# Reading a nanobody interface on very short patch repair endonuclease

Our starting design is a 116-residue nanobody, modelled with its CDR2 loop against the helices of a bacterial target, very short patch repair endonuclease. Nothing here is measured in a lab: both the structures and the outcomes are computer predictions.

Target: MAAVKSKDTTPEMFVRRLVHSLGFRYRLHVRTLPGTPDMVFPRLRKIINVNGCFWHRHCCGKGRSLPTTHRRYWKAKLTANKTRDIAARRKLRRLGWKVLVVWECQTAKQNLARLEKRLVDFLQPNDRNEL

Starting binder: EVQLVESGGGLVQAGGSLRLFCAASGFTIEFYPMAWLRQAPGKRREWVALIALFGSTRYADSVKDRFTISRDNAKNTVSLQMNSLKPEDTAIYFCARTNMQRISLWGQGTQVTVSS

A model of the two together, with the target as the first chain:
């Protein structure tokens, strides 16, 4: 089995490959759900979204930055994306889904152990200590 | 041949420490979650500790804060440091290869006996 690597891949593709390597199966981009989530686990009733920090205004440095030109336009566009994200998550949770957001910065090499733990804890059913 | 071989078991007094080792051959542990399980006399086999692909760990409540799983990808080994041992930790300890859903390879086990 080849190693799961974040280098030369999008954050979403990396998380999809990691989740798959850990034995979890998902459906992609289910359009009947609010916000067309990145990964849907129907049996678990769980969703994982992988957000770019710039486009979705994460609180990290990249997410708070703006392009040097057309700053007013970009600020409005990116703020609207953030608002839409929040609304979609609220709708999903009202429909009974558990939602995890993984940010692009969280897929950096130095964060992989923490990311892995978050993914496993989220996807593994509680109290499954049996073979 | 693909196999796991455990070592480091033995007899130890309560309160003592022991370190188990698991050597893998025929495959590379780096690409698999790895686990320790144990089976006490008359009991079902139970999970003890697990280490995933990037080093995140999980532990059974009964061993949390006393046991530490680790892996050495360069030596292709997994180990279990067991501290503050109790008589109820007496069991055969098995190393296993898993994908978080099923075990795909078992070792033969190493006996750990904790005397009061």
């Amino acid at each position: 089995m080849a190693a799961v690597k974040s280098k030369d891949t999008t954050p979403e593709m990396f998380v999809r490959r990691l989740v798959h390597s850990l034995g979890f199966r998902y459906r992609l981009h289910v359009r009947t759900l609010p916000g067309t989530p990145d990964m849907v686990f129907p049996r678990l009733r769980k969703i994982i979204n992988v957000n770019g920090c710039f486009w979705h205004r994460h609180c990290c440095g990249k997410g708070r930055s703006l392009p040097t030109t057309h700053r007013r336009y970009w600020k409005a566009k990116l703020t609207a994306n953030k608002t839409r994200d929040i609304a979609a998550r609220r709708k999903l949770r009202r429909l009974g889904w558990k939602v995890l957001v993984v940010w692009e910065c969280q897929t950096a090499k130095q964060n992989l152990a923490r990311l892995e733990k978050r993914l496993v804890d989220f996807l593994q059913p509680n109290d499954r200590n049996e073979l | 041949e693909v196999q796991l071989v455990e070592s480091g078991g033995g007899l130890v007094q309560a309160g003592g420490s022991l370190r188990l080792f698991c050597a893998a051959s025929g495959f590379t542990i780096e690409f698999y979650p790895m686990a320790w399980l144990r089976q006490a006399p008359g009991k079902r086999r139970e999970w003890v500790a697990l280490i995933a692909l990037f080093g995140s760990t999980r532990y059974a409540d009964s061993v949390k804060d006393r046991f530490t799983i680790s892996r050495d990808n360069a030596k292709n080994t997994v180990s279990l440091q067991m501290n503050s041992l109790k008589p109820e930790d007496t069991a055969i300890y098995f190393c296993a290869r898993t994908n978080m859903q099923r075990i795909s390879l078992w070792g033969q086990g190493t006996q750990v006996t904790v005397s009061s």

The binder's Phe54 lies among target Val4, Phe14, Leu18 and Leu112, while the backbone of binder residues 53 to 56 hydrogen-bonds to target Glu116. In CDR3, Met100 rests on target Leu22 and Val120. Each round makes substitutions in the parent, the best binder so far.

## Round 1

With F31Y and L53G, does the binder become less sticky toward the target? Yes, it is predicted to be far less sticky.

In the parent, Phe31 in CDR1 touches target Ala3, and Leu53 in CDR2 covers target Leu22. The variant cannot be placed reliably. Glycine may loosen the loop, but either substitution could be responsible.

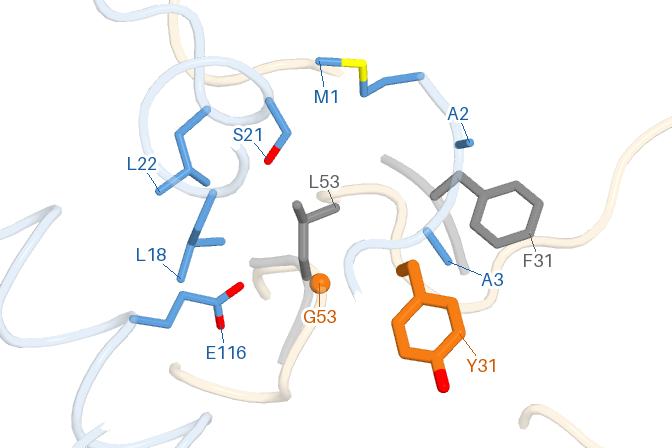
L53G and F31Y near target Ala3, Leu22 and Glu116, with old side chains gray, new ones orange and target residues blue. The close-ups each come from a single predicted structure, whose polar contacts are dashed; the discussion ignores those that don't recur across predictions.

## Round 2

If the binder carries R58L and M100E, does binding get stronger? No, predicted binding weakens sharply.

Arg58 in CDR2 and Met100 in CDR3 both meet target Val120 in the parent; the variant has no dependable placement. Burying glutamate against a nonpolar surface is plausibly costly, though its effect is not isolated.

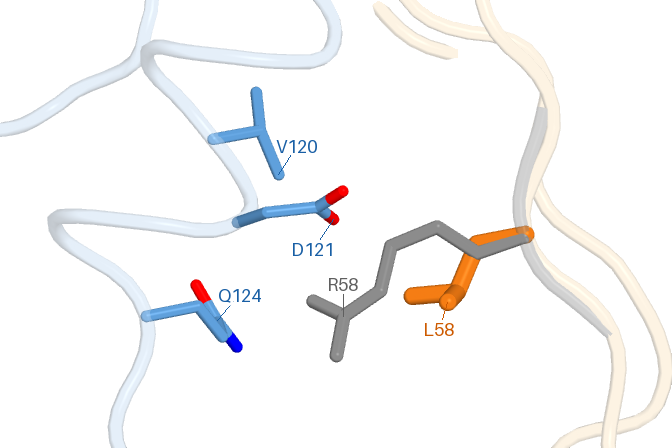
R58L overlaid on the parent's pose, near target Val120, Asp121 and Gln124.

## Round 3

How does F54H affect the thermodynamic favourability of binding? Computed favourability falls steeply.

The binder's Phe54 occupies the hydrophobic patch around target Phe14, Leu18 and Leu112. Histidine keeps a ring but yields no convincing complex, probably because its polar nitrogens suit that patch poorly.

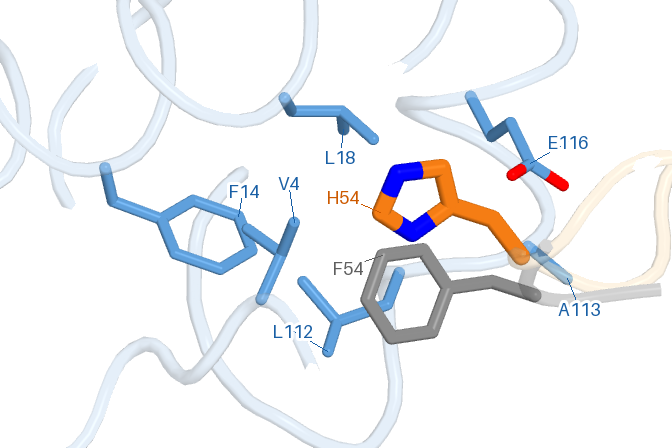
F54H overlaid on the parent's pose, among target Phe14, Leu18 and Leu112.

## Round 4

Would F54S with N99S count as affinity-maturing? No, the pair severely erodes predicted affinity.

The parent's Asn99, in CDR3, only grazes target Leu22 and Gly23, whereas its Phe54 is extensively engaged. The variant's position is uncertain. Trading that ring for small, polar serine is the likelier cause.

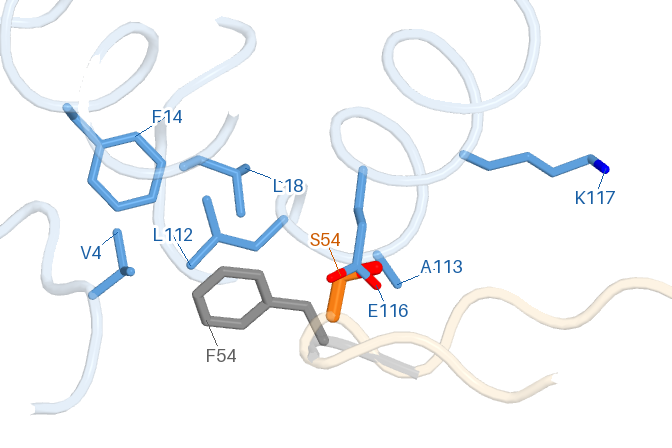
F54S overlaid on the parent's pose, among target Phe14, Leu18 and Leu112.

## Round 5

Is the version with F54W and T57V a better binder than the parent? No, it is predicted to be much poorer.

Thr57 in CDR2 merely brushes target Lys117 beforehand, and no trustworthy arrangement emerges afterwards. Tryptophan may be too bulky for the hydrophobic patch, although the valine could contribute.

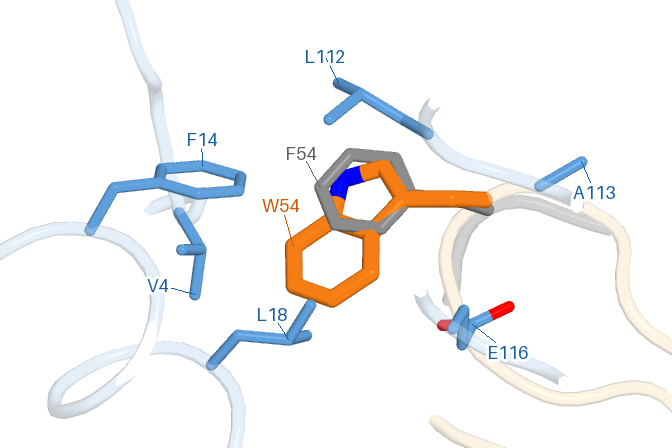
F54W overlaid on the parent's pose, among target Val4, Phe14 and Leu112.

## Round 6

Does R58G make the binder less sticky? Yes, far less sticky in the prediction.

Glycine removes the side chain lying against target Val120, and the binder no longer settles reliably. That modest contact hardly explains so large a loss; added backbone flexibility may matter too.

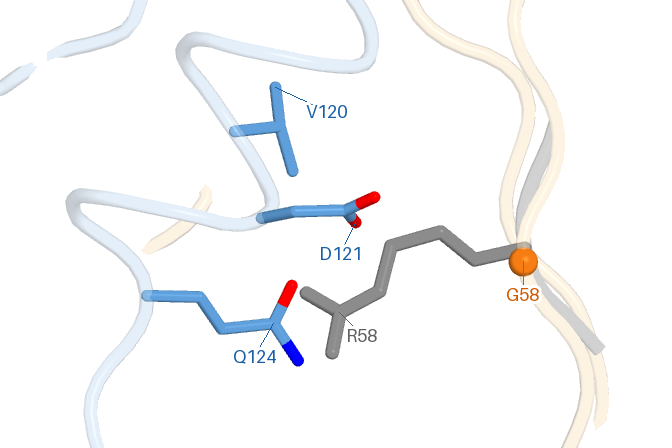
R58G near target Val120, Asp121 and Gln124.

## Round 7

With A52L and Q101H, does binding get stronger? Yes, predicted binding strengthens, and this variant becomes the parent.

In CDR2, Ala52 touches only target Glu116, while leucine also reaches target Leu22 and Val120. In CDR3, His101 keeps glutamine's contact with target Gly23, hydrogen-bonds to its backbone and meets target Phe24. Both substitutions plausibly improve the fit, and we cannot divide the credit.

Elsewhere, binder Arg58 gains a salt bridge to target Asp121, and binder Ser56 and Met100 gain hydrogen bonds to the backbone of target Ala113 and Leu22, respectively.

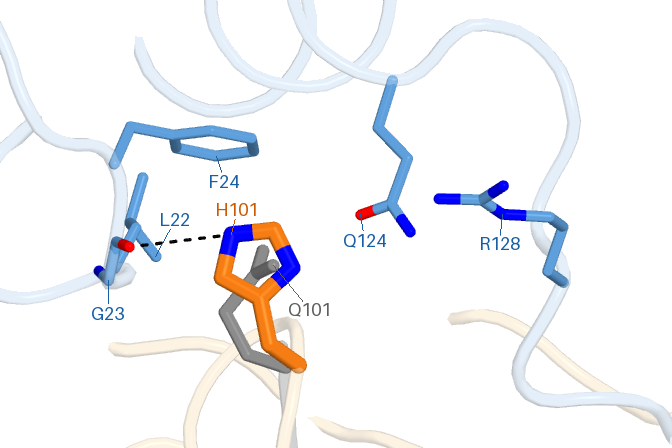
Q101H near target Leu22, Gly23 and Phe24.

## Round 8

What do L52F and R58K do to the favourability of binding? Its modelled favourability drops a long way.

Binder Phe52 touches the same residues as leucine. Binder Lys58 keeps the salt bridge to target Asp121 but loses arginine's links to target Asp127 and Gln124. A new salt bridge from binder Asp61 to target Arg128 does not compensate. Crowding by the ring or loss of arginine's branched head could be responsible.

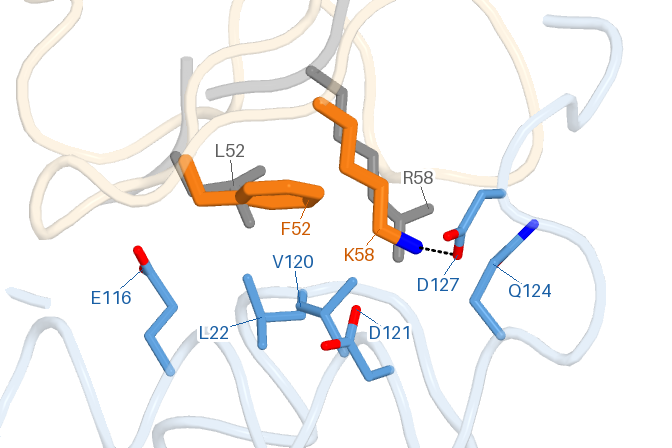
R58K and L52F near target Leu22, Val120, Asp121 and Asp127.

## Round 9

Do L53Y and F54V mature affinity? No, expected affinity is greatly eroded.

Both binder positions hydrogen-bond through their backbone to target Glu116 in the parent, while the variant finds no reliable seat. Valine may be too short for the hydrophobic patch, or tyrosine too large beside it.

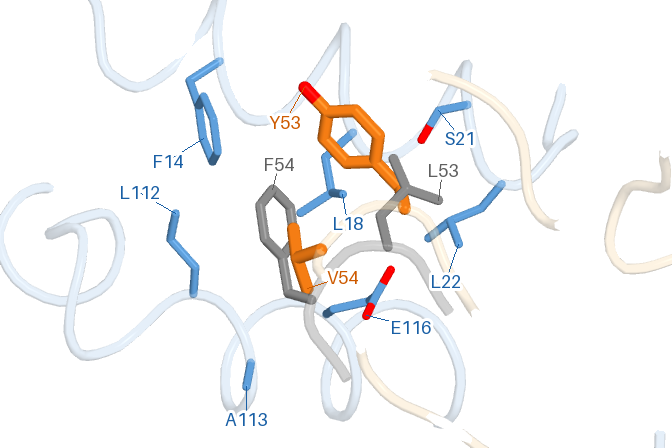
F54V and L53Y near target Phe14, Leu18, Leu22 and Glu116.

## Round 10

Is the S56R version a better binder than the parent? No, it is predicted to be poorer.

Ser56 in CDR2 hydrogen-bonds to target Glu116 and Ala113. Arginine trades these bonds for salt bridges to target Asp121 and Asp127, and approaches the like charge of target Lys117. Binder Gly55 also loses its bond to target Glu116. The new salt bridges apparently cannot repay that disruption.

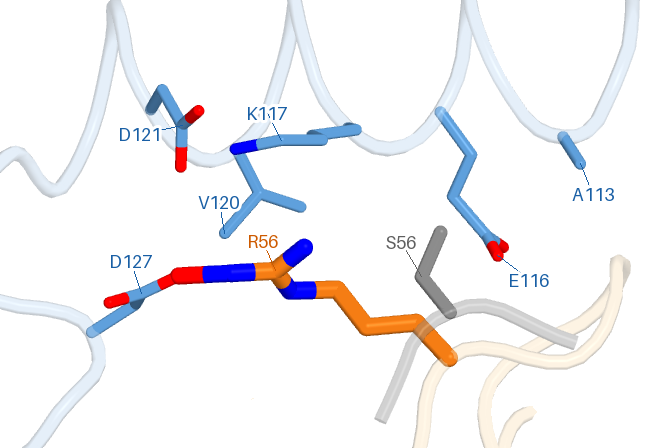
S56R near target Glu116, Lys117, Asp121 and Asp127.

## Round 11

With L52D, does the binder become less sticky? Yes, its predicted stickiness plunges.

Binder Leu52 lies against target Leu22, Glu116 and Val120; with aspartate, no credible complex appears. A carboxylate here probably sacrifices hydrophobic contact and repels the target's glutamate.

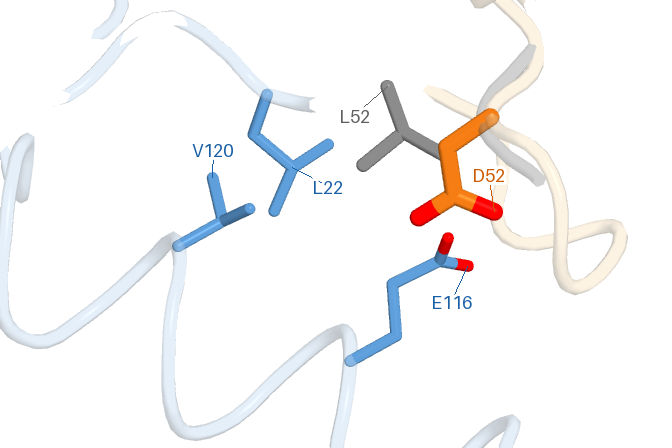
L52D overlaid on the parent's pose, near target Leu22, Glu116 and Val120.

## Round 12

If the binder carries P33R, does binding strengthen? No, modelled binding becomes much weaker.

Pro33 in CDR1 only skims target Ser21 and Leu22, and the variant cannot be positioned with confidence. These contacts explain little, though arginine may simply lack room.

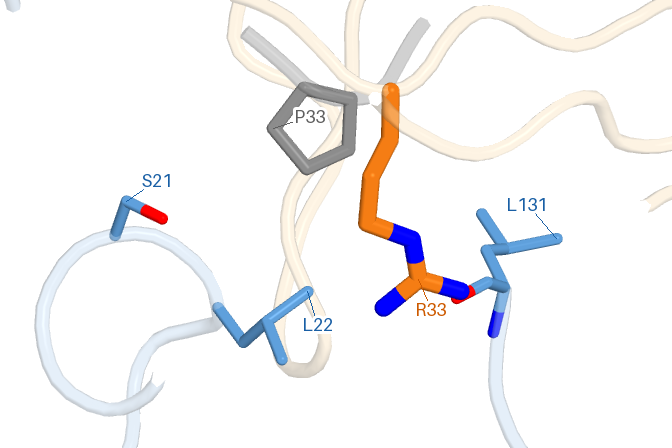
P33R near target Ser21, Leu22 and Leu131.

## Round 13

How does F54M affect the favourability of binding? Computed favourability goes up, and methionine is carried forward.

Binder Met54 retains target Leu18, Leu112 and Glu116 but gives up Val4 and Phe14. Binder Ser56 loses its bond to target Ala113, while binder Leu53 now settles against target Leu18, Ser21 and Leu22. A flexible hydrophobic side chain may let its neighbour fit more closely.

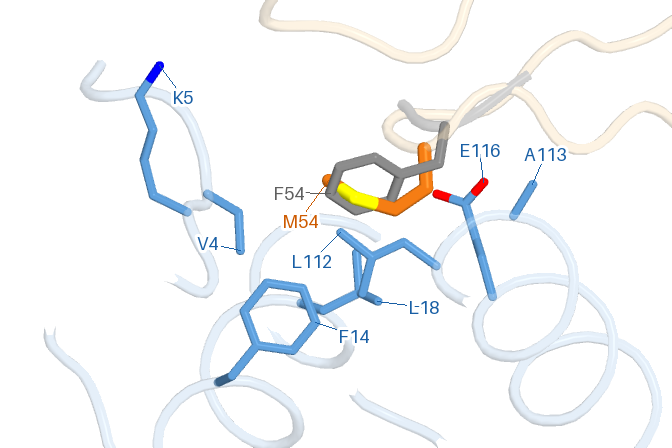
F54M among target Phe14, Leu18, Leu112 and Glu116.

## Round 14

Would L52K with M54F be affinity-maturing? No, predicted affinity erodes drastically.

The parent's Leu52 covers target Leu22 and Val120, and its Met54 covers target Leu18 and Leu112. The variant has no secure placement. Because the earlier parent sits well with Phe54, the likely problem is lysine's charge on a largely nonpolar surface.

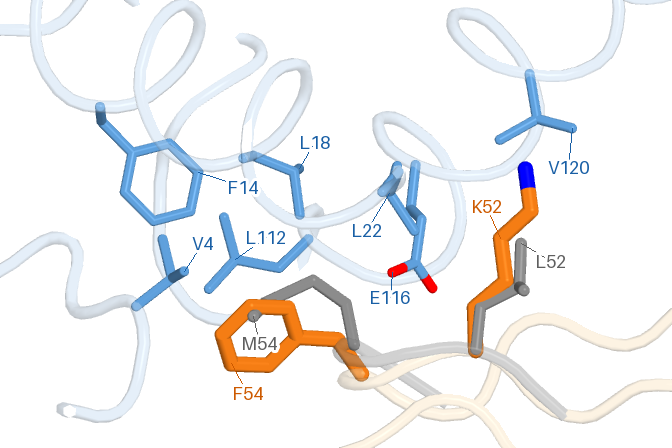
M54F and L52K overlaid on the parent's pose, near target Leu18, Leu22 and Val120.

## Round 15

Is the version with F31D and I103V a better binder than the parent? Yes, it is predicted to be better, and becomes the new parent.

Binder Asp31 exchanges phenylalanine's contact with target Ala3 for a hydrogen bond to the backbone of target Met1. In CDR3, Val103 scarcely reaches target Leu131, just like isoleucine. Binder Trp47 and Met54 gain contacts with target Asn126 and Phe14, respectively, and binder His101 hydrogen-bonds to target Glu130. Aspartate may suit the target's amino terminus, but neither substitution is tested alone.

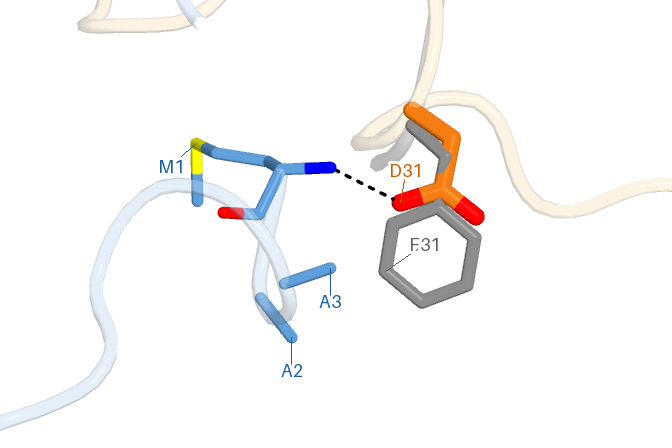
F31D near target Met1, Ala2 and Ala3.

## Round 16

Do M54A and M100I make the binder less sticky? Yes, it is expected to be far less sticky.

Binder Ala54 loses methionine's reach to target Met1, Phe14 and Leu18. Binder Ile100 keeps the backbone bond to target Leu22, but loses the packing there and a hydrogen bond to target Gln124. Reduced hydrophobic coverage at either position could explain the decline.

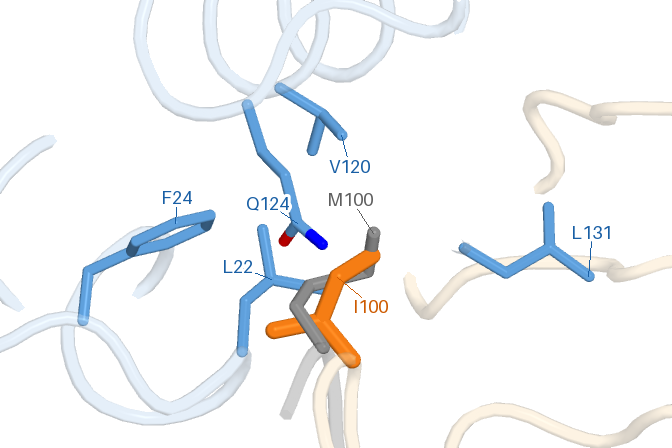
M100I near target Leu22, Phe24, Val120 and Gln124.

## What this target wants

The best design comes from round 15. It carries F31D, A52L, F54M, Q101H and I103V, has a confidently modelled interface, and is predicted to bind far better than the start.

Final binder: EVQLVESGGGLVQAGGSLRLFCAASGFTIEDYPMAWLRQAPGKRREWVALILLMGSTRYADSVKDRFTISRDNAKNTVSLQMNSLKPEDTAIYFCARTNMHRVSLWGQGTQVTVSS

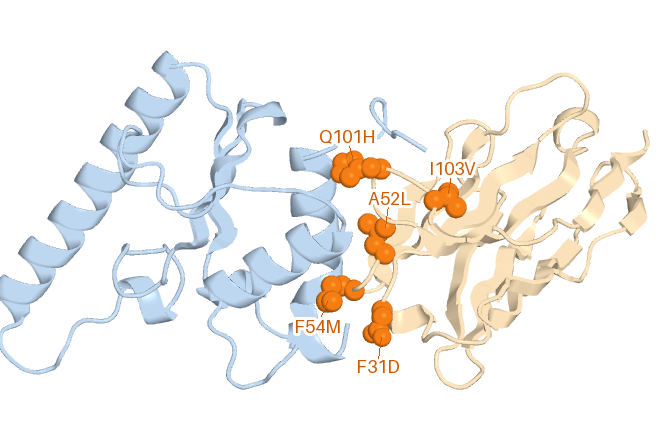
The final complex, with the target pale blue, the binder pale orange and side chains that differ from the start as orange spheres.

The predictions favor a CDR2 whose backbone at positions 53 to 56, helped by small, polar Ser56, hydrogen-bonds to target Glu116. Around it, binder Leu52, Leu53 and Met54 supply hydrophobic side chains for the target's helices, with methionine preferred over phenylalanine at 54. Binder Arg58 supplies a positive charge for target Asp121.

In CDR3, the favored design lays hydrophobic Met100 across target Leu22, Phe24 and Val120, and hydrogen-bonds His101 to target Gly23 and Glu130. Binder Asp31 bonds to target Met1, and the binder's framework Trp47 covers target Leu131, though none of these four binder residues is tested alone.

The predictions argue against charge at binder position 52, histidine at 54, arginine at 33 or 56, and glycine at 58. Paired substitutions also suggest, less firmly, avoiding short or very bulky side chains at 54.